Mutating a minibinder against ethanolamine kinase

The starting design is an 81-residue, largely helical minibinder that takes up no well-defined position on its target, ethanolamine kinase from Heteroconchia (possibly one domain of it). All structures here, and all gains, losses and ties, are computed rather than measured.

Target sequence: MIPDVVNVEITIDPLEIKRNSFNDSVLEVIKAVRPAWFAGGDVQDQVKCKEFTGGISNILFGYYQSWDDVVLMRVYGEGSGLMIDRDQEKINIQILHAAGRCAPLYGTFNNGVLYGFVQGVTLEVDTVRDEQIGKLIAQEMIELHKVKVPNQEVRSGLWKKMSRFLDLGPDEFADPETNKRYKETVKSKGELREELAMLQSHLEVLDSPVVFCHNDLLLKNILYDQDKGCVHFIDQEYAMYNYEHFDLGNHFCEYAGVDDVDFSRYPDRAHQLRWLRNYLELKAVDAGQPDTVTDQDVERCYVITNKFALAGHLFWGLWGLVQAKNSLIDFGFLEYAQMKLGEYFNRKEEFLALKLPE

Starting binder: EDIHKKFTVTEEDIQITKELGKALRADPDSPAVKKAAADNFNRLKEQGAGSMLSYFGDEPEKLDADDLELLAENLEQKLKE

Co-folded model of the target and the binder:
Amino acid sequence: MIPDVVNVEITIDPLEIKRNSFNDSVLEVIKAVRPAWFAGGDVQDQVKCKEFTGGISNILFGYYQSWDDVVLMRVYGEGSGLMIDRDQEKINIQILHAAGRCAPLYGTFNNGVLYGFVQGVTLEVDTVRDEQIGKLIAQEMIELHKVKVPNQEVRSGLWKKMSRFLDLGPDEFADPETNKRYKETVKSKGELREELAMLQSHLEVLDSPVVFCHNDLLLKNILYDQDKGCVHFIDQEYAMYNYEHFDLGNHFCEYAGVDDVDFSRYPDRAHQLRWLRNYLELKAVDAGQPDTVTDQDVERCYVITNKFALAGHLFWGLWGLVQAKNSLIDFGFLEYAQMKLGEYFNRKEEFLALKLPE
Amino acid sequence: EDIHKKFTVTEEDIQITKELGKALRADPDSPAVKKAAADNFNRLKEQGAGSMLSYFGDEPEKLDADDLELLAENLEQKLKE
């Protein structure tokens, strides 16, 4: 389990790579991980490049000589290192790859990583509801949740991470119109701090198992490979030990989508009970205990999952506030935060009132 | 359902893709050839090749001759399976 990972002490200028995807800095980084590509003369005659739609805050380019060996170059978004321990992320990717859960890490540079391409079609608001795909998602979650990260306490990072997001978030905005919208639509930091503490007290008593979670299972981070009959999870930059039911609840929250958010897509009880029964049965088979899942087990999972869905909304709402303060990208992060925090408060009483079965 | 459809490569798929690659190499800026290349890409996607095509991005109107050559090679390999 010793991956060949090279480190290049080069910083890639995000604006320069967009202007010239074959600038000297980029070529030096690519050469470090694929020196054979440079053996035959002018590299631009032998190496191709495609810009991929990266995450909202990252730049993503693919470099290749042949279709079966694409090197993705991810250039980190400005300020994302405030929310992500980038050294731990690189360790996590290597562990995940050794477990078969993500593409290989080929190399690192000062503000980014080089890694393998994953074939598949991103999920959409209708395809995520397909029962066969749902079972594949459940299967992949089960395998992911078995991953062990050495030299880390097996303790949920959820509350520390959300507290960090709250600390990083805005007190106010310099633009008067933006600040007015912020003050009118988002509770104060003090109020959100109280909300976080209240939610923690309700969720910690549920005894959700702490496992290695993805934490960001939105539709675009799940690829369906029809040819192989499997799904792949991508963009594991928020992965950490966390509550199992956070991955479940947050995934259901993300049925709403990101481009045209519609919270009415949150799956109804009937859908969730079918999905969670499949999940629990797959876990039972994986544990060598088939045919042990009861209706009470499924109901318990349902209640706990919906309570943790609140944490999903709060987590990404607070994340959105940090991005609204710090990101140079024109995405509407304040509006995104407003929507997530709004849905948190909209569903809070309903979800917290759910009763565990006797 | 279309999302579960398995893709089966034909000799015609390979030949069409190769001919479009040659046409793009001969005239890279031809709107008609670029449209034909994009139409072929979308046809393959509708036939269930989505996962294999994900490599080429989501803007088929920007495919160039090298892309089509690579796609044809991929199709040939798939046919041998």

Each candidate mutates the running best, initially the starting design, and its mutations carry forward only if it does better.

Problem 1. K5R/M52L/N74Q alters a loop, helix 3 and helix 4 of the binder, where no contacts can yet be assigned. Is it predicted to harm binding?

Solution. Yes, it is deleterious. The pose remains uncertain, so contacts cannot explain why.

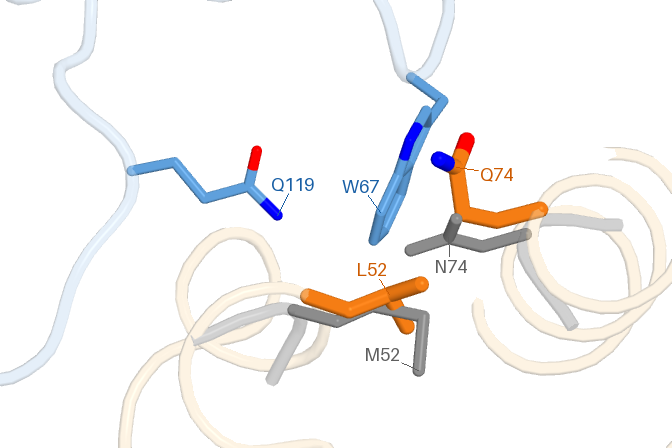
N74Q and M52L near target W67 and Q119, with old side chains gray, new ones orange and target residues blue. Each close-up shows one of several predicted models, with close polar atoms joined by dashes; some don't hold up in repeat predictions, and the text doesn't count them.

Problem 2. E1M/K6P replaces two charged residues in the binder's opening loop, neither with a known partner. Is modelled binding enhanced?

Solution. Yes, and this becomes the running best. A defined pose appears, with M1 grazing target Q226 and P6 grazing target Q226 and D227. Such light contacts explain little, though proline may stiffen the loop.

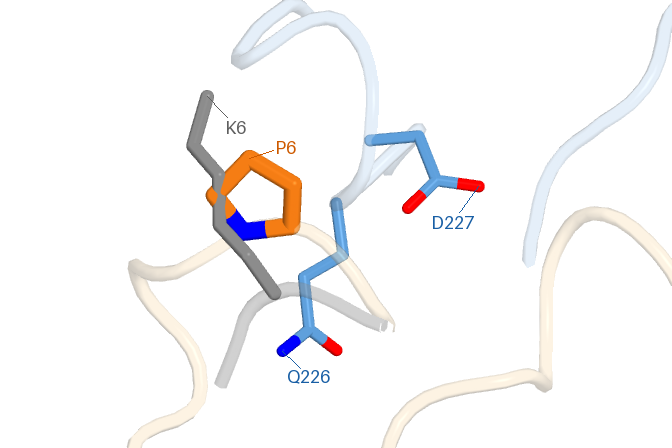
K6P beside target Q226 and D227.

Problem 3. F56W enlarges a helix 3 ring that rests against target W67. Does predicted affinity improve?

Solution. No, it holds steady, and F56 stays. Tryptophan still meets target W67 and hydrogen-bonds through its backbone to target K50, but binder D67 loses its salt bridge to that lysine. The changes may cancel.

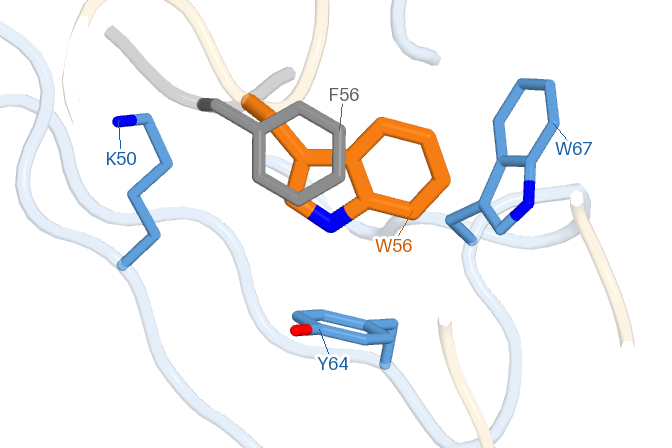
F56W with target K50, Y64 and W67.

Problem 4. Loop residue D2 hydrogen-bonds through its backbone to target Q226, which loop residue G48 brushes, and L70 in helix 4 lies against target Y64 and W67. Is D2F/G48S/L70W expected to be deleterious?

Solution. Yes, severely, and the pose becomes uncertain. Tryptophan may be too bulky at position 70, but any of the three mutations could be responsible.

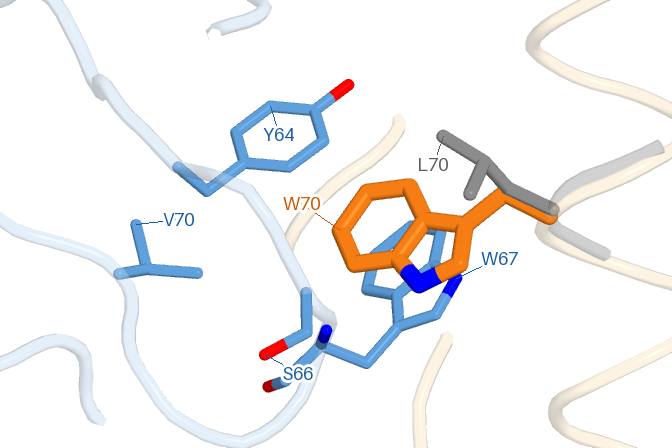
L70W laid onto the earlier pose, with target Y64, S66, W67 and V70.

Problem 5. In helix 3, G50 grazes target V121 and F56 meets target W67. Y55 lies against target W67, V70, F117 and Q119 and hydrogen-bonds to the W67 backbone. Does G50L/Y55H/F56V enhance computed binding?

Solution. No, it diminishes it, and no reliable pose remains. Shrinking two aromatic residues or crowding position 50 could each be the cause.

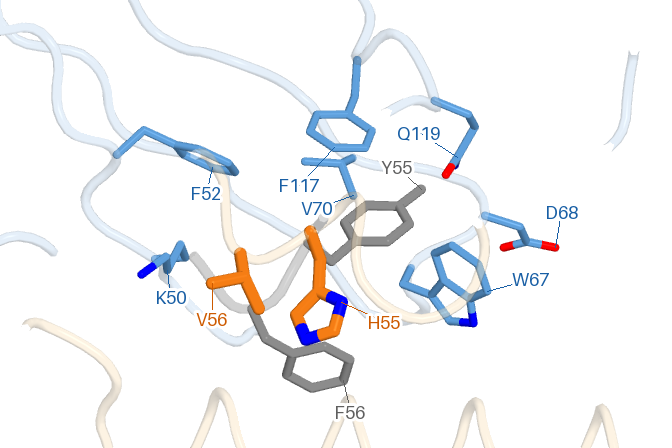
Y55H and F56V facing target W67, V70, F117 and Q119.

Problem 6. Y55I replaces only that tyrosine, with its ring contacts and its bond to the target W67 backbone. Can you tell whether predicted affinity improves?

Solution. It does, and Y55I joins the running best. Isoleucine gives up the hydrogen bond and target Q119 but keeps target W67, V70 and F117. This hydrophobic patch seems to prefer a pure hydrocarbon side chain, perhaps because burying a polar group is costly.

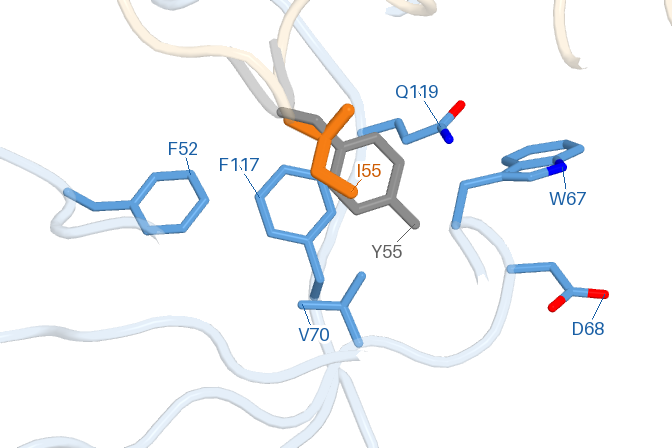
Y55I among target W67, V70 and F117.

Problem 7. I55 occupies that patch, L70 meets target Y64 and W67, and N74 both touches and hydrogen-bonds to target W67. Is I55F/L70V/N74S deleterious to modelled binding?

Solution. Yes. F55 leaves target W67 but reaches target K50, F52 and Y64, and binder V70 adds target K48. However, S74 lacks the hydrogen bond, and binder D64 and D67 lose salt bridges to target K48. These losses may outweigh the ring's wider reach.

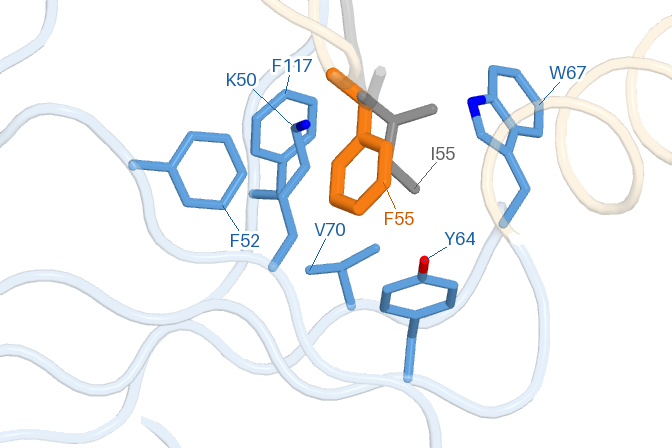
I55F with target K50, F52, Y64, W67, V70 and F117.

Problem 8. L70A/K78Q trims the leucine against target Y64 and W67 and neutralizes a helix 4 lysine that forms a salt bridge with target D227. Is predicted binding enhanced?

Solution. No, it is greatly diminished, and the binder has no settled position. Helix 4 probably loses a hydrophobic and a charged anchor at once, though their shares cannot be separated.

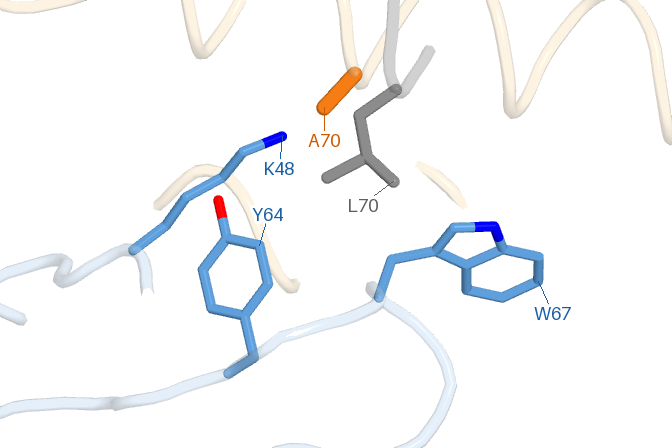
L70A near target K48, Y64 and W67.

Problem 9. P6H/N74V replaces the proline skimming target Q226 and D227 and the asparagine bonded to target W67. Does computed affinity improve?

Solution. No, it drops sharply, leaving no dependable pose. Valine's side chain cannot hydrogen-bond, and histidine may loosen the loop; either could matter.

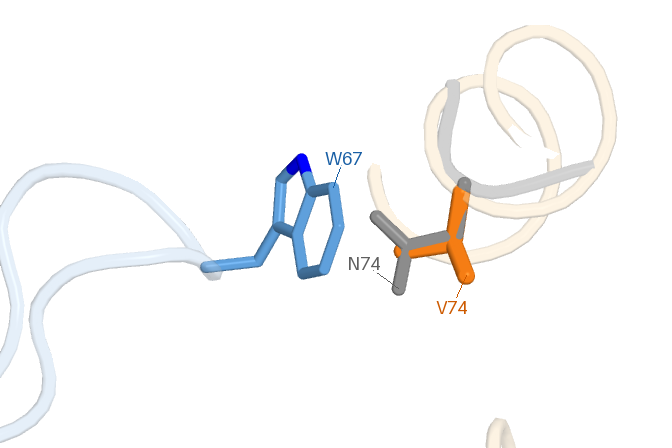
N74V laid onto the earlier pose, beside target W67.

Problem 10. The backbone of loop residue F7 hydrogen-bonds to target D227. S54, in helix 3, touches target F117 and bonds to the target G120 backbone. Is F7Y/S54G predicted to be deleterious?

Solution. Yes. Both new residues make only glancing contact, and both hydrogen bonds go. Binder S51 also lets go of target D225, and binder D67 loses its bridge to target K48. The thinner polar network probably contributes.

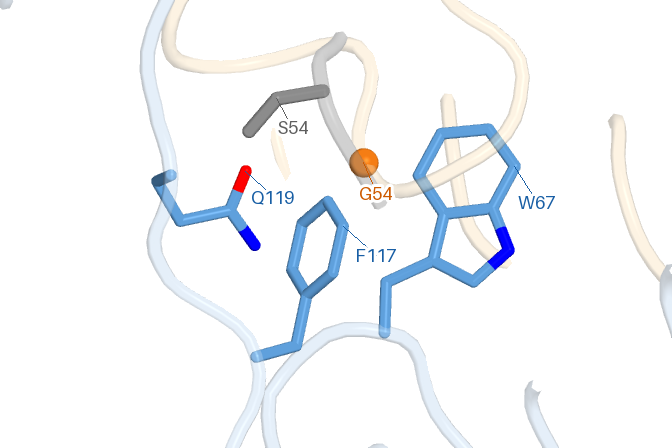
S54G near target W67, F117 and Q119, with the old binder laid onto the new pose.

Problem 11. D2Q/S54Y changes the aspartate whose backbone bonds to target Q226 and the serine beside target F117 and G120. Is modelled binding enhanced?

Solution. No, it is much diminished, and the placement becomes unreliable. Tyrosine may not fit where serine approaches the target backbone, although D2Q could share the blame.

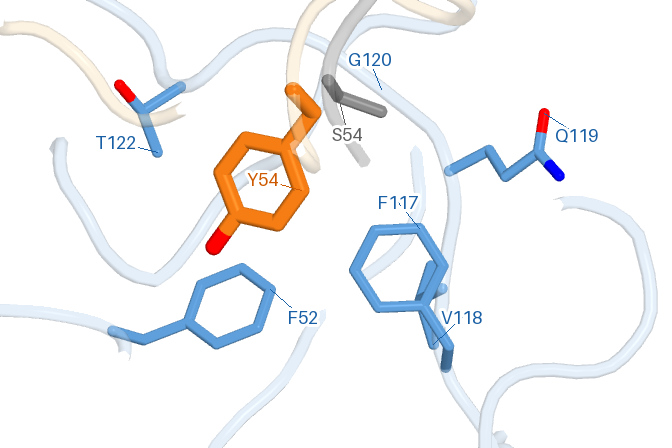
S54Y with target F52, F117, Q119 and G120.

Problem 12. N74H puts a ring in place of the helix 4 amide bonded to target W67. Would you expect affinity to improve?

Solution. Predicted affinity improves greatly, giving a new running best. H74 lies against target W67 without the former hydrogen bond, while binder L70 slips off that tryptophan. Ring-to-ring contact may suit this site, but the contacts hardly explain so large a gain.

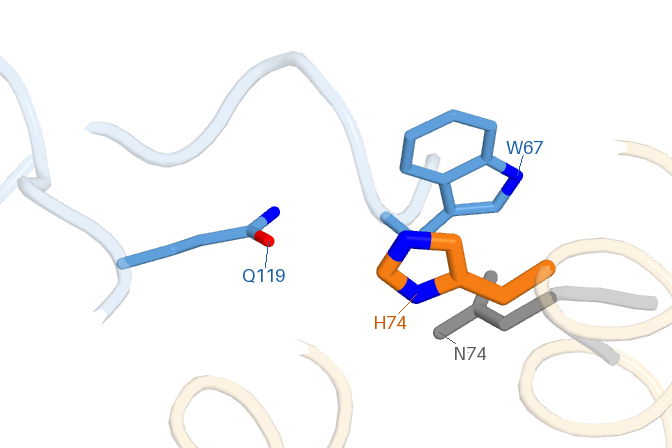
N74H beside target W67 and Q119.

Problem 13. G50A adds a methyl group where helix 3 grazes target V121. Is it deleterious to computed binding?

Solution. Yes. Alanine makes the same faint contact, while others shift: binder S51 and M52 engage target D227, F7 loses its bond to it, and S54 leaves target F117. The methyl may nudge the binder, but no clear cause emerges.

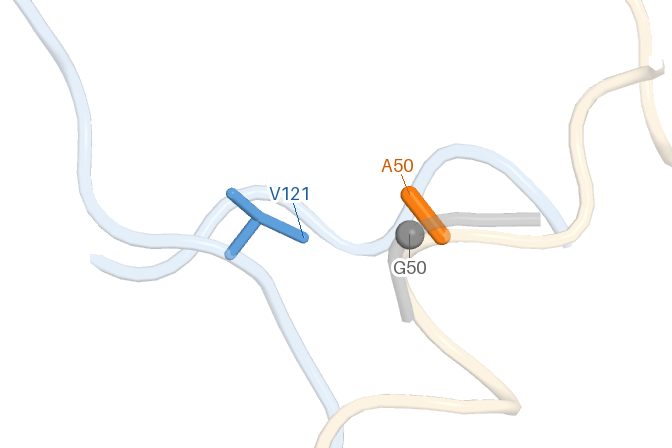
G50A next to target V121.

Problem 14. D66N removes the charge from a helix 4 residue resting against target K48. Is predicted binding enhanced?

Solution. No, it is essentially unaltered, and the candidate is set aside. N66 only brushes that lysine, suggesting that neither the charge nor the contact matters much here.

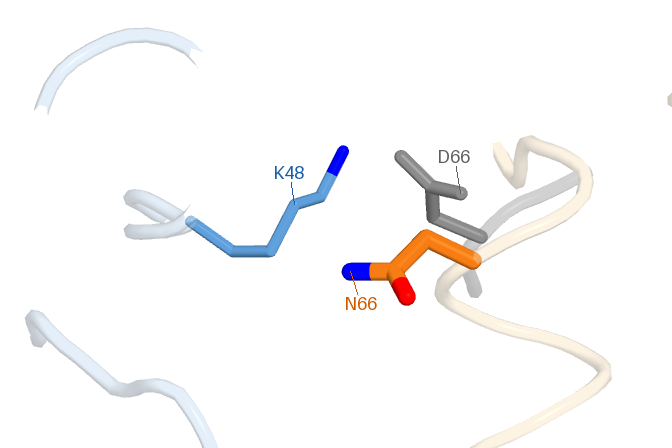
D66N next to target K48.

Problem 15. G50A/I55F/D66N combines earlier mutations: at the glycine near target V121, the isoleucine on target W67, V70 and F117, and the aspartate on target K48. Does modelled affinity improve?

Solution. Yes, and all three enter the running best. A50 and N66 keep the same partners, while F55 retains isoleucine's and adds target K50, F52 and Y64. The binder's opening loop also trades contacts, with H4 now bonding to target Y224. Fuller coverage of the hydrophobic patch is a plausible reason, though this candidate alone cannot assign credit.

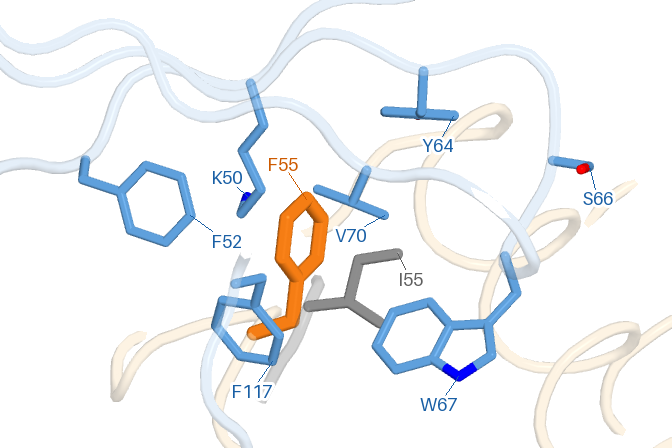
I55F among target K50, F52, Y64, W67, V70 and F117.

Problem 16. S51, in helix 3, hydrogen-bonds to target D225 and the backbone of target Q226 and D227. Is S51Q expected to harm binding?

Solution. Yes, it is deleterious. Glutamine keeps those bonds and adds another to target D227, but binder M52 loses contact with that aspartate, S54 no longer presses against target G120, and I3 leaves target D130. The longer side chain may hold its neighbors away from the surface.

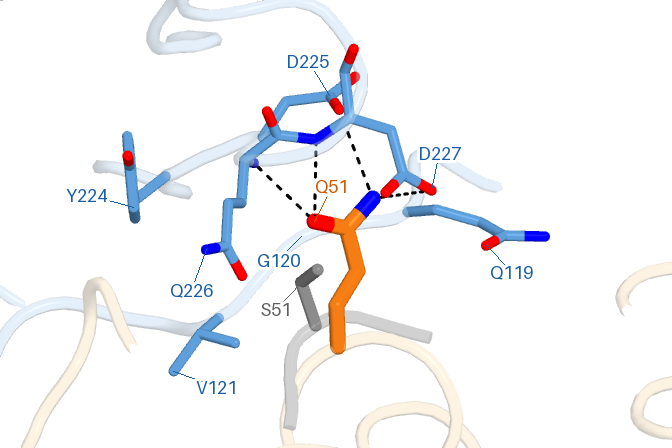
S51Q with target G120, D225, Q226 and D227.

Problem 17. F55I keeps A50 and N66 but removes the ring spanning target K50, F52, Y64, W67, V70 and F117. Is computed binding enhanced?

Solution. No, it is greatly diminished. Isoleucine falls short of target K50 and F52, and binder H4 loses its bond to target Y224. This reversal isolates phenylalanine as important in this background, probably because it fills the patch more completely.

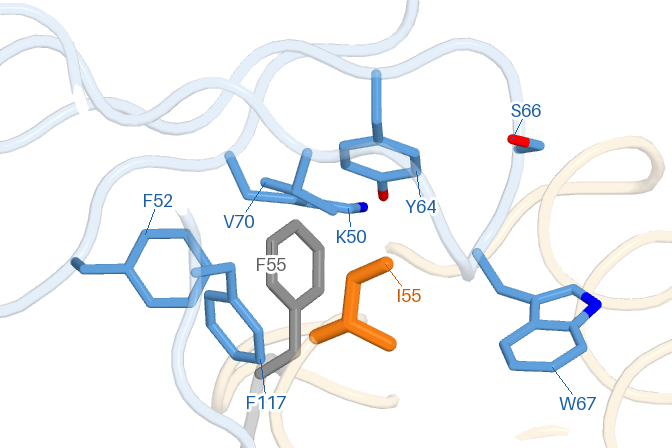
F55I facing target K50, F52, Y64, W67, V70 and F117.

The best design overall is candidate 15, which carries E1M/K6P/G50A/Y55F/D66N/N74H and is predicted to bind far better than the start, with a confidently modelled interface.

Final binder: MDIHKPFTVTEEDIQITKELGKALRADPDSPAVKKAAADNFNRLKEQGAASMLSFFGDEPEKLDANDLELLAEHLEQKLKE

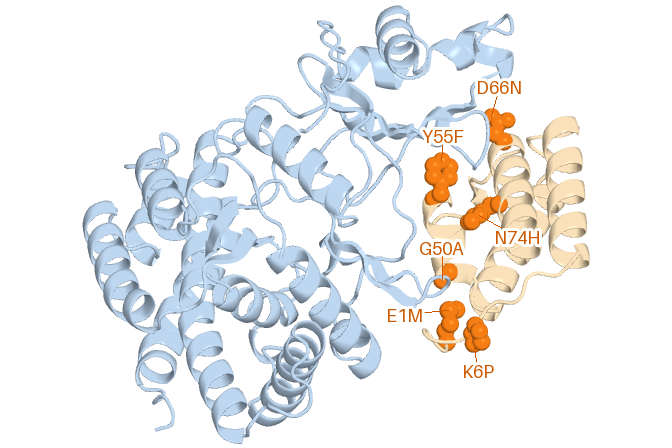
The final complex, with the target pale blue, the binder pale orange and side chains that differ from the start as orange spheres.

The predictions favor a binder that covers the hydrophobic surface around target W67. Binder position 55 does best with a nonpolar side chain: phenylalanine in the final setting, although it did not prevail alongside L70V/N74S. Helix 4 surrounds the same tryptophan with L70, E73, Q77 and H74. Histidine is strongly preferred to asparagine at 74, and in the final model it hydrogen-bonds to target W67 and Q119.

Around this center, the favored design keeps small polar side chains at 51 and 54, bonding to target D225 through D227 and to target G120, respectively. Salt bridges join binder D67 to target K50 and binder K78 to target D227, while I3 and H4 of the opening loop lie against target D130 and its neighbors.

The predictions discourage lengthening S51, even for an extra hydrogen bond. They also caution against resizing L70 or S54 and neutralizing K78, though those changes were only tried alongside others.